The target is ENHANCER OF AG-4 protein 2 (HUA2) from Arabidopsis thaliana.

Target sequence: EAAISRDAFEGMLETLSRTRESIGRATRLAIDCAKYGLASEVVELLIRKLESESHFHRKVDLFFLVDSITQHSHSQKGIAGASYVPTVQAALPRLLGAAAPPGTGASDNRRKCLKVLKLWLERKVFPESLLRRYIDDIRASG

Starting antibody Fv, numbered sequentially along each chain: VH: QVQLVESGGGLVKPGGSLRLSCAASGFTFSDYYMHWIRQAPGKGLEWVSYISSSGDYIYYADSVKGRFTISRDNAKSSLYLQMNSLRAEDTAVYYCAREVLTREANSWAGYFDYWGQGTLVTVSS VL: DIQMTQSPSSLSASVGDRVTITCQASQDIQNYLNWYQQKPGKAPKLLIYDASNLKTGVPSRFSGSGSGTDFTFTISGLQPEDIATYYCQQYDDKPLTFGGGTKVEIK

Predicted starting complex, target first:
């Protein structure tokens, strides 16, 4: 069960696109993985996929999945779904560093990541001072 | 065909209340963020409020916060604006507007592809 | 709040003229800027989103450009049906805010 859920999630990442349908399927698999206590493994996989990804548009796809998982976890106050919020919070430096790097090739990445961070701020997904720091850092790197 | 029809406008004295409705048809209402946007006679557009597709997230302009309440009934495909403690500066045509639903996940459009024809609210002694 | 300063407030032009409207944001709003057309007695209609993207079905004579704080809306050959008030609107931050509008008339 746990190995099947993890393998299904990992396979889904290979064909991930930023469409609602693709992100939705991958999010559902990630929530299933959390039911088996695998939230930290899923987040580490996402970090490593983001860090190894050479295509900027794919980095956005992966980061949009991180957001979808995080918002599902935030909105569900239960045991299984809620485990992603603290795990993602701890991983934000690596996630954002990979998804929103400096440089002229990644300006769209930074723009899209800023939108996500501002939404998290509005919805109180993470502490305000933390989010404002990341927002300022990404704006300064552009 | 997408339709948004506002109702409930009228003349009210300062301090009074009105409840606006917006009946939606021709699309899956529960998938869309909905907004109220108003326009004072002869003036420009002012954003008032939004409500998320599920109703879990709501935001108000400072000028109406604490006095106006946005809500929705997805089973009836209807959007509402309860307006209390009305002031003369609330006089406007009130539009309901549908936020674009992009094919991309997490794409937060802040633009409106369909608007109703509006309902006039006049706040006057 | 992000203030949107739109100019001119009104203009008159002849059929076939190139019309230019500008919009300036009080802070960097990246490309999160839209343009609407409002004909007399009607609700606004979206023309351009994200500074430069023409909405499907909108005539190609309409265009938009800019990023950051300075944005431009252009009608490349004014037509009689383009008589309207045009508004810019930002969505970089809440509250969403509109420019003051530009009334376009045919002389």
């Amino acid at each position: 069960e746990a190995a099947i859920s993890r393998d299904a999630f990992e396979g889904m990442l290979e064909t991930l696109s930023r469409t609602r349908e693709s992100i939705g399927r991958a999010t559902r698999l990630a929530i299933d993985c959390a039911k088996y206590g695998l939230a930290s493994e899923v987040v580490e996989l996402l970090i490593r996929k983001l860090e190894s990804e050479s295509h900027f548009h794919r980095k956005v796809d992966l980061f949009f999945l991180v957001d979808s998982i995080t918002q599902h976890s935030h909105s569900q106050k239960g045991i299984a779904g809620a485990s992603y919020v603290p795990t993602v919070q701890a991983a934000l430096p690596r996630l954002l560093g990979a998804a929103a790097p400096p440089g002229t090739g990644a300006s769209d990445n930074r723009r899209k990541c800023l939108k996500v961070l501002k939404l998290w701020l509005e919805r109180k997904v993470f502490p305000e001072s933390l989010l404002r720091r990341y927002i300022d850092d990404i704006r300064a790197s552009g | 065909q997408v339709q948004l029809v506002e109702s409930g406008g009228g003349l009210v004295k300062p301090g009074g209340s009105l409840r606006l409705s917006c009946a939606a048809s021709g699309f899956t209402f529960s998938d869309y963020y909905m907004h109220w946007i108003r326009q004072a006679p002869g003036k420009g557009l002012e954003w008032v409020s939004y409500i998320s597709s599920s109703g879990d997230y709501i935001y108000y302009a400072d000028s109406v916060k604490g006095r106006f309440t946005i809500s929705r009934d997805n089973a009836k495909s209807s959007l509402y604006l309860q307006m209390n403690s009305l002031r003369a500066e609330d006089t406007a045509v009130y539009y309901c507007a549908r936020e674009v639903l992009t094919r991309e996940a997490n794409s937060w459009a802040g633009y409106f592809d369909y608007w109703g024809q509006g309902t006039l609210v006049t706040v006057s002694s | 709040d992000i203030q949107m300063t739109q100019s001119p407030s009104s203009l008159s032009a002849s059929v076939g003229d190139r019309v230019t409207i500008t919009c300036q944001a009080s802070q960097d709003i990246q490309n999160y800027l839209n343009w609407y057309q409002q004909k007399p007695g009607k609700a606004p209609k979206l023309l351009i989103y994200d500074a430069s993207n023409l909405k499907t079905g909108v005539p190609s004579r309409f265009s938009g450009s800019g990023s950051g704080t300075d944005f431009t809306f252009t009608i490349s050959g004014l037509q009689p049906e383009d008589i309207a008030t045009y508004y810019c609107q930002q969505y970089d931050d809440k509250p969403l805010t509109f420019g003051g509008g530009t009334k376009v008339e045919i002389k």

Every structure and outcome here is a computed prediction, not a laboratory measurement.

## Round 1: heavy S107D

Heavy S107D, in CDR-H3, leaves predicted affinity about the same. The serine only grazes target Arg20, while aspartate forms salt bridges with target Lys112 and Lys115. Lost packing elsewhere, including heavy Leu101 against target Arg20, may cancel the benefit. The starting design remains the baseline.

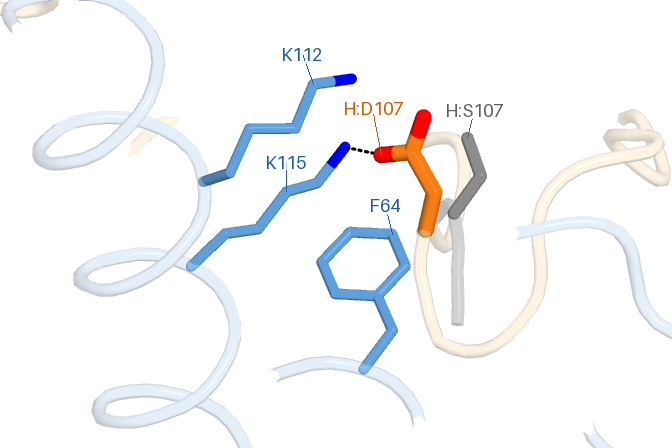
Heavy S107D, with the old side chain in gray, the new one in orange, and target Phe64, Lys112 and Lys115 in blue. Only one of the repeated predictions is pictured each time, with dashes for its possible hydrogen bonds; a bond that most other predictions lack is treated as absent in the text.

## Round 2: heavy L101E

Heavy L101E, also in CDR-H3, brings a large predicted loss. Leucine rests against target Arg20, and with glutamate the antibody cannot be placed reliably. An acid looks like a natural partner for arginine, but nonpolar contact may matter more here.

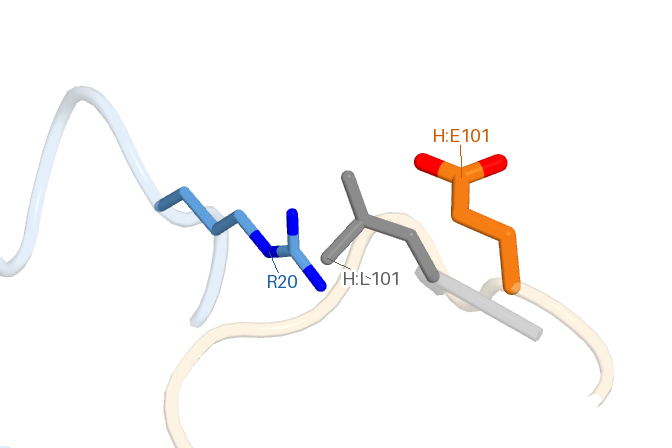
Heavy L101E with target Arg20.

## Round 3: heavy S107A

With heavy S107A, the ranking hardly moves, and the baseline stays. Serine's faint contact with target Arg20 gives way to an equally faint one with target Phe64, suggesting that the hydroxyl contributes little.

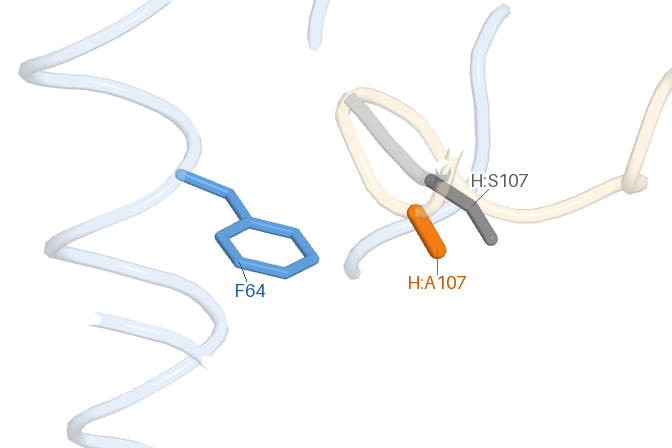
Heavy S107A with target Phe64.

## Round 4: heavy S107P

Heavy S107P comes out ahead in the prediction and becomes the baseline. Where serine made little contact, proline settles against Phe64 and Asp67 on a target helix. Heavy Trp108 also reaches target Phe64, and heavy Tyr50 and Tyr57 gain hydrogen bonds to target Arg123 and His74, respectively, although heavy Asn106 loses its bonds to target Phe64 and Asp67. Proline's ring may offer nonpolar surface and backbone restraint that serine, alanine and aspartate cannot match.

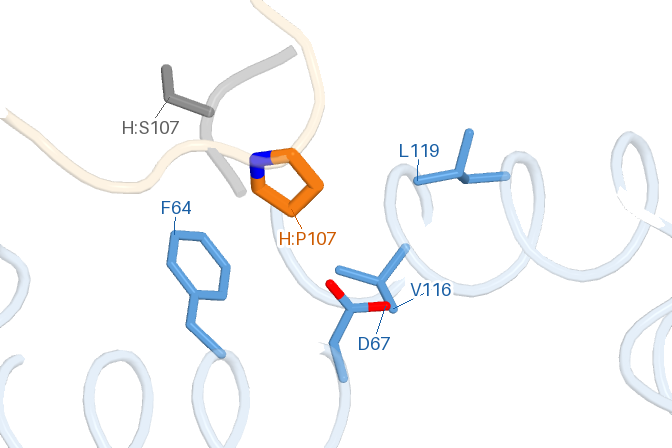
Heavy S107P with target Phe64, Asp67, Val116 and Leu119.

## Round 5: light Y91W and K94H

Light Y91W and K94H, both in CDR-L3, together rank far worse. In the baseline, the backbone of light Tyr91 hydrogen-bonds to target Lys115, and light Lys94 forms a salt bridge with target Glu122. The variant has no dependable binding geometry. Tryptophan may crowd the loop, or the mostly neutral histidine may forfeit the charge pair, but the effects cannot be separated.

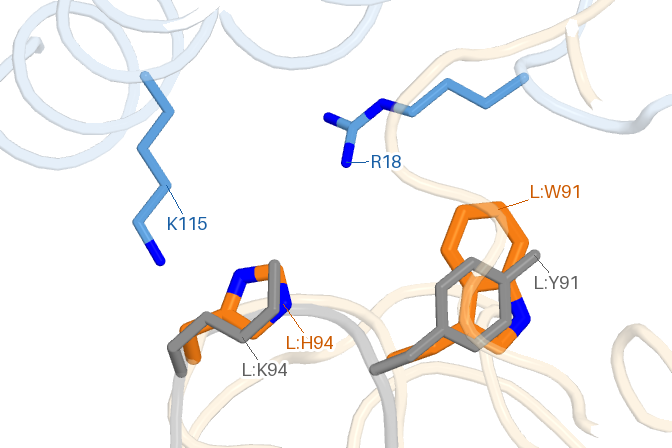
Light Y91W and K94H with target Arg18 and Lys115, the old binder overlaid on the new pose.

## Round 6: heavy D56S and light K94R

Heavy D56S in CDR-H2 and light K94R in CDR-L3 give a slight predicted gain, and both join the baseline. Serine lies against target Ser75, as aspartate did. Arginine keeps lysine's salt bridge to target Glu122, though it sits near the like charge of target Arg123. Elsewhere, heavy Glu104 gains a salt bridge with target Arg18. Neither replacement can be credited alone.

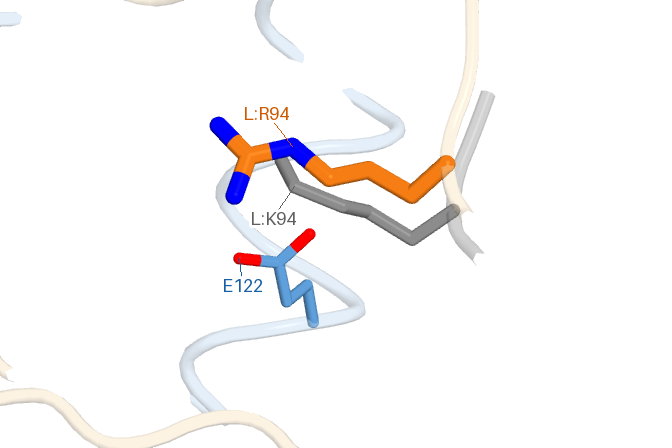
Light K94R with target Glu122.

## Round 7: heavy Y57H

Heavy Y57H, in CDR-H2, is predicted to destabilize the complex severely. Tyrosine hydrogen-bonds to target His74 and the backbone of target Gln71 while nestling against target His74, Ser75 and Arg123. With histidine, the antibody's placement becomes uncertain. The smaller side chain probably cannot span the same contacts.

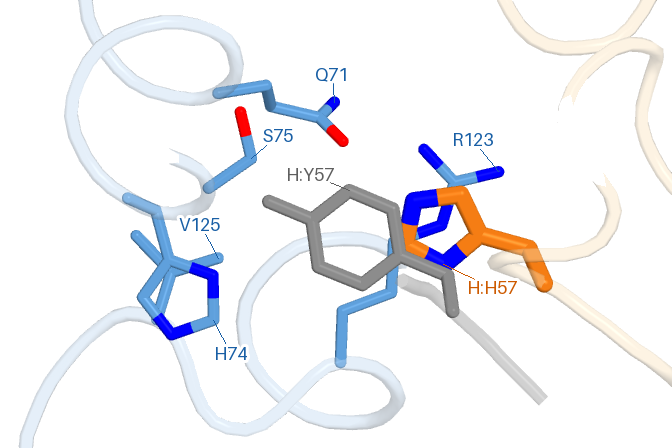
Heavy Y57H with target Gln71, His74, Ser75, Arg123 and Val125.

## Round 8: heavy R103H

After heavy R103H in CDR-H3, predicted affinity is much lower. Arginine leans on target Thr19 and shares a backbone-to-backbone hydrogen bond with target Arg20. The variant yields no trustworthy pose. Histidine could in principle keep that bond, so the contacts do not fully explain the loss.

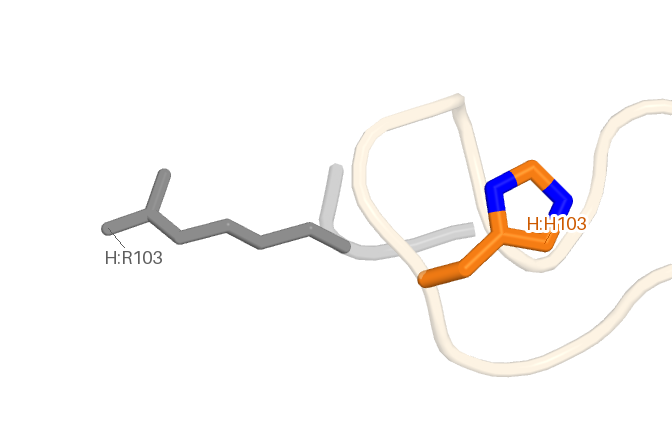
Heavy R103H, with the old binder overlaid on the new pose.

## Round 9: heavy L101S

Heavy L101S falls far behind in the prediction. Replacing the leucine that lies against target Arg20 again leaves the binding mode unresolved. Both a charged and a small polar replacement fare badly, which points to a need for nonpolar bulk.

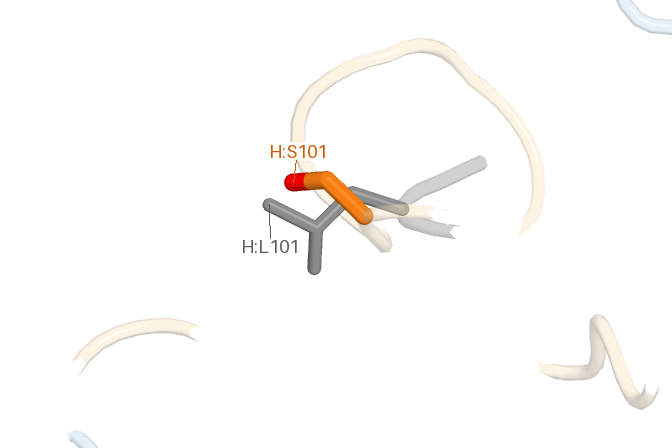
Heavy L101S, with the old binder overlaid on the new pose.

## Round 10: heavy Y57F

Heavy Y57F produces a large predicted loss. Phenylalanine keeps the ring but lacks the hydroxyl, and the hydrogen bonds to target Gln71 and His74 disappear. The antibody shifts, placing the ring against target Lys118, Leu121 and Glu122, while heavy Tyr33 loses its bond to target Arg123. Together with the histidine result, this suggests that the position needs tyrosine's combination of reach and hydrogen bonding.

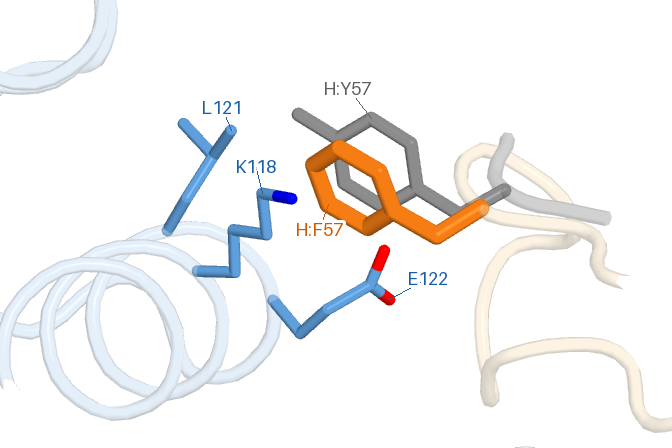
Heavy Y57F with target Lys118, Leu121 and Glu122, the old binder overlaid on the new pose.

## Round 11: heavy A105Y

With heavy A105Y in CDR-H3, predicted affinity is much higher, making this the new baseline. Alanine touches Thr19 and Arg20 in a target loop. Tyrosine preserves the backbone hydrogen bond with target Arg18 and extends to the target's helical residues Ile23, Phe64 and Ser68. It also hydrogen-bonds to target Asp67 and the backbone of target Ser68. The ring likely covers nonpolar surface beyond alanine's reach, with polar partners available for its hydroxyl.

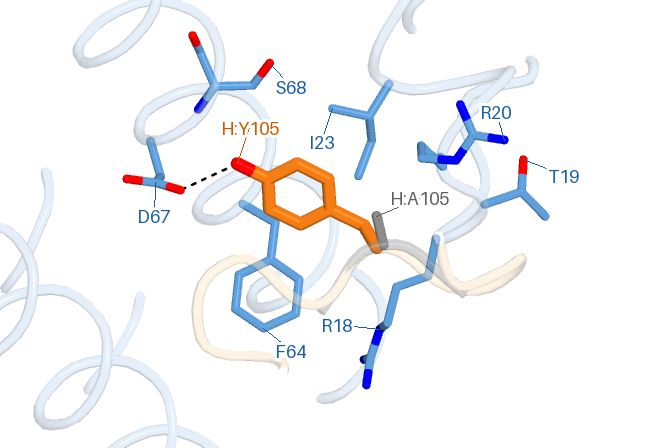
Heavy A105Y with target Arg18, Thr19, Arg20, Ile23, Phe64, Asp67 and Ser68.

## Round 12: heavy L101E and W108L

Heavy L101E and W108L, both in CDR-H3, rank far worse than the baseline. Heavy Glu101 only brushes target Arg20, where leucine made firm contact. Heavy Trp108 covers target Phe64, Lys112 and Lys115, whereas its smaller replacement just skims target Leu119. Heavy L101E alone was already costly in round 2, so the share owed to heavy W108L is unknown.

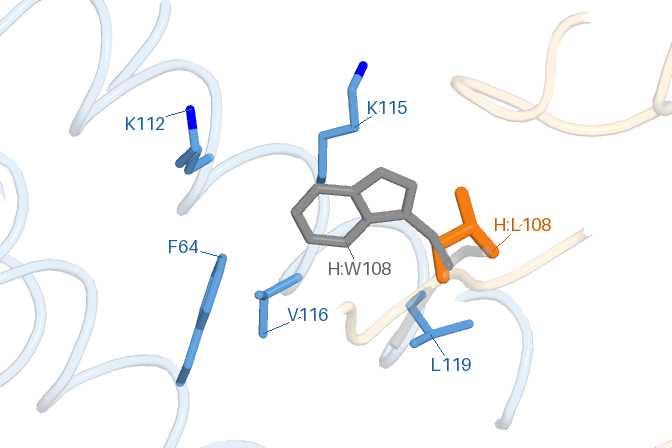
Heavy W108L with target Phe64, Lys112, Lys115, Val116 and Leu119.

## Round 13: heavy E104D

Heavy E104D, in CDR-H3, comes out roughly level in the prediction and is not kept. Glutamate rests against target Arg18, while the shorter aspartate makes only glancing contact with target Arg18, Thr19 and Arg20. The original packing appears to count for little.

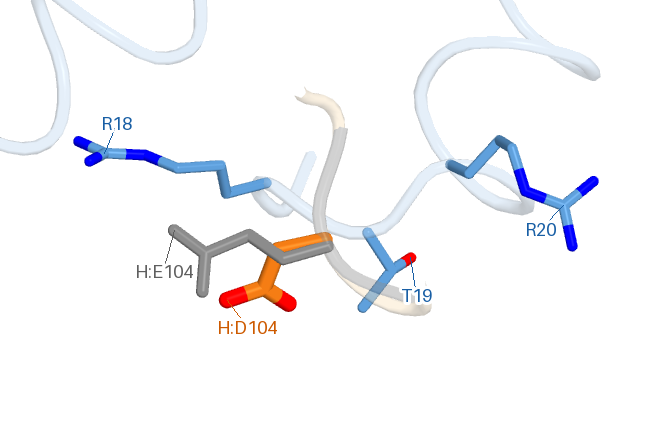
Heavy E104D with target Arg18, Thr19 and Arg20.

## Round 14: light D93Y

Light D93Y, in CDR-L3, lowers predicted affinity. Aspartate scarcely reaches target Lys115, and tyrosine adds a hydrogen bond to target Arg139. Other contacts form too, but heavy Trp108 loses its packing against target Phe64 and Lys112, as does heavy Tyr59 against target Glu122. Those losses may outweigh the additions.

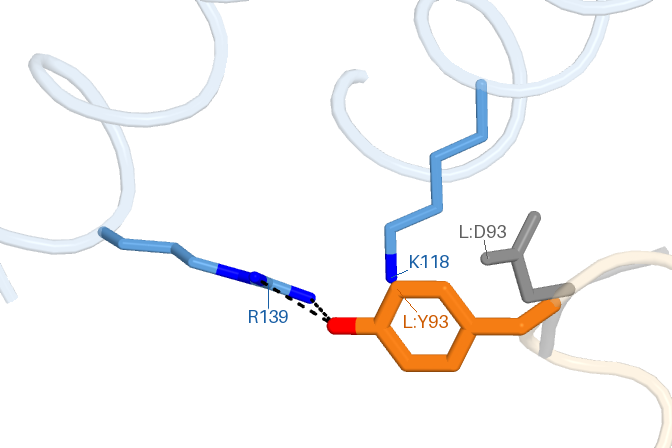
Light D93Y with target Lys118 and Arg139, the old binder overlaid on the new pose.

## What the predictions favor

The best design is the round 11 baseline, which carries heavy D56S, A105Y and S107P plus light K94R. It ranks far better than the start, and its interface is modelled with confidence.

Final sequence: VH: QVQLVESGGGLVKPGGSLRLSCAASGFTFSDYYMHWIRQAPGKGLEWVSYISSSGSYIYYADSVKGRFTISRDNAKSSLYLQMNSLRAEDTAVYYCAREVLTREYNPWAGYFDYWGQGTLVTVSS VL: DIQMTQSPSSLSASVGDRVTITCQASQDIQNYLNWYQQKPGKAPKLLIYDASNLKTGVPSRFSGSGSGTDFTFTISGLQPEDIATYYCQQYDDRPLTFGGGTKVEIK

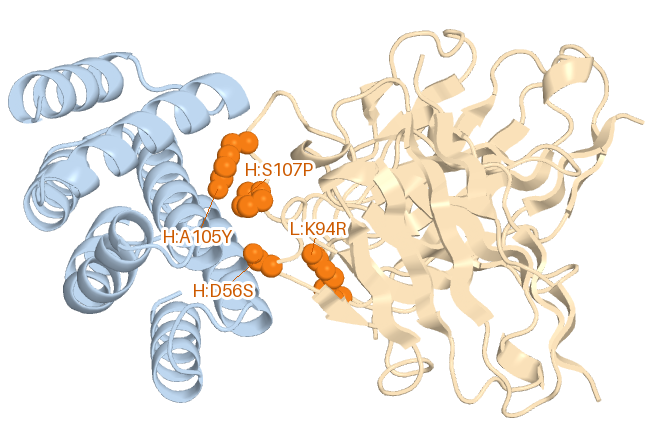
The final complex, with the target in pale blue, the binder in pale orange, and side chains that differ from the start as orange spheres.

Against HUA2, the predictions favor a CDR-H3 that pairs its backbone with the target's Arg18 to Arg20 stretch and sets rings against the helices. That means tyrosine at heavy 105 for packing and hydrogen bonds, and proline at heavy 107, which ends up against target Leu119. Heavy 101 does best as leucine against target Arg20. Tryptophan at heavy 108 probably matters too, though it is never changed alone.

Beyond that loop, they favor tyrosine at heavy 57, bonded to target His74, and appear to prefer a positive charge at light 94 facing target Glu122. Heavy Tyr33 and Tyr50 bond to target Arg123, while light Asp28 and Asp92 pair with target Arg111 and Lys115, respectively.

The predictions argue against polar replacements at heavy 101, histidine at heavy 103, histidine or phenylalanine at heavy 57, and tyrosine at light 93. They also suggest that a new salt bridge or hydrogen bond is worth little when existing packing is given up for it.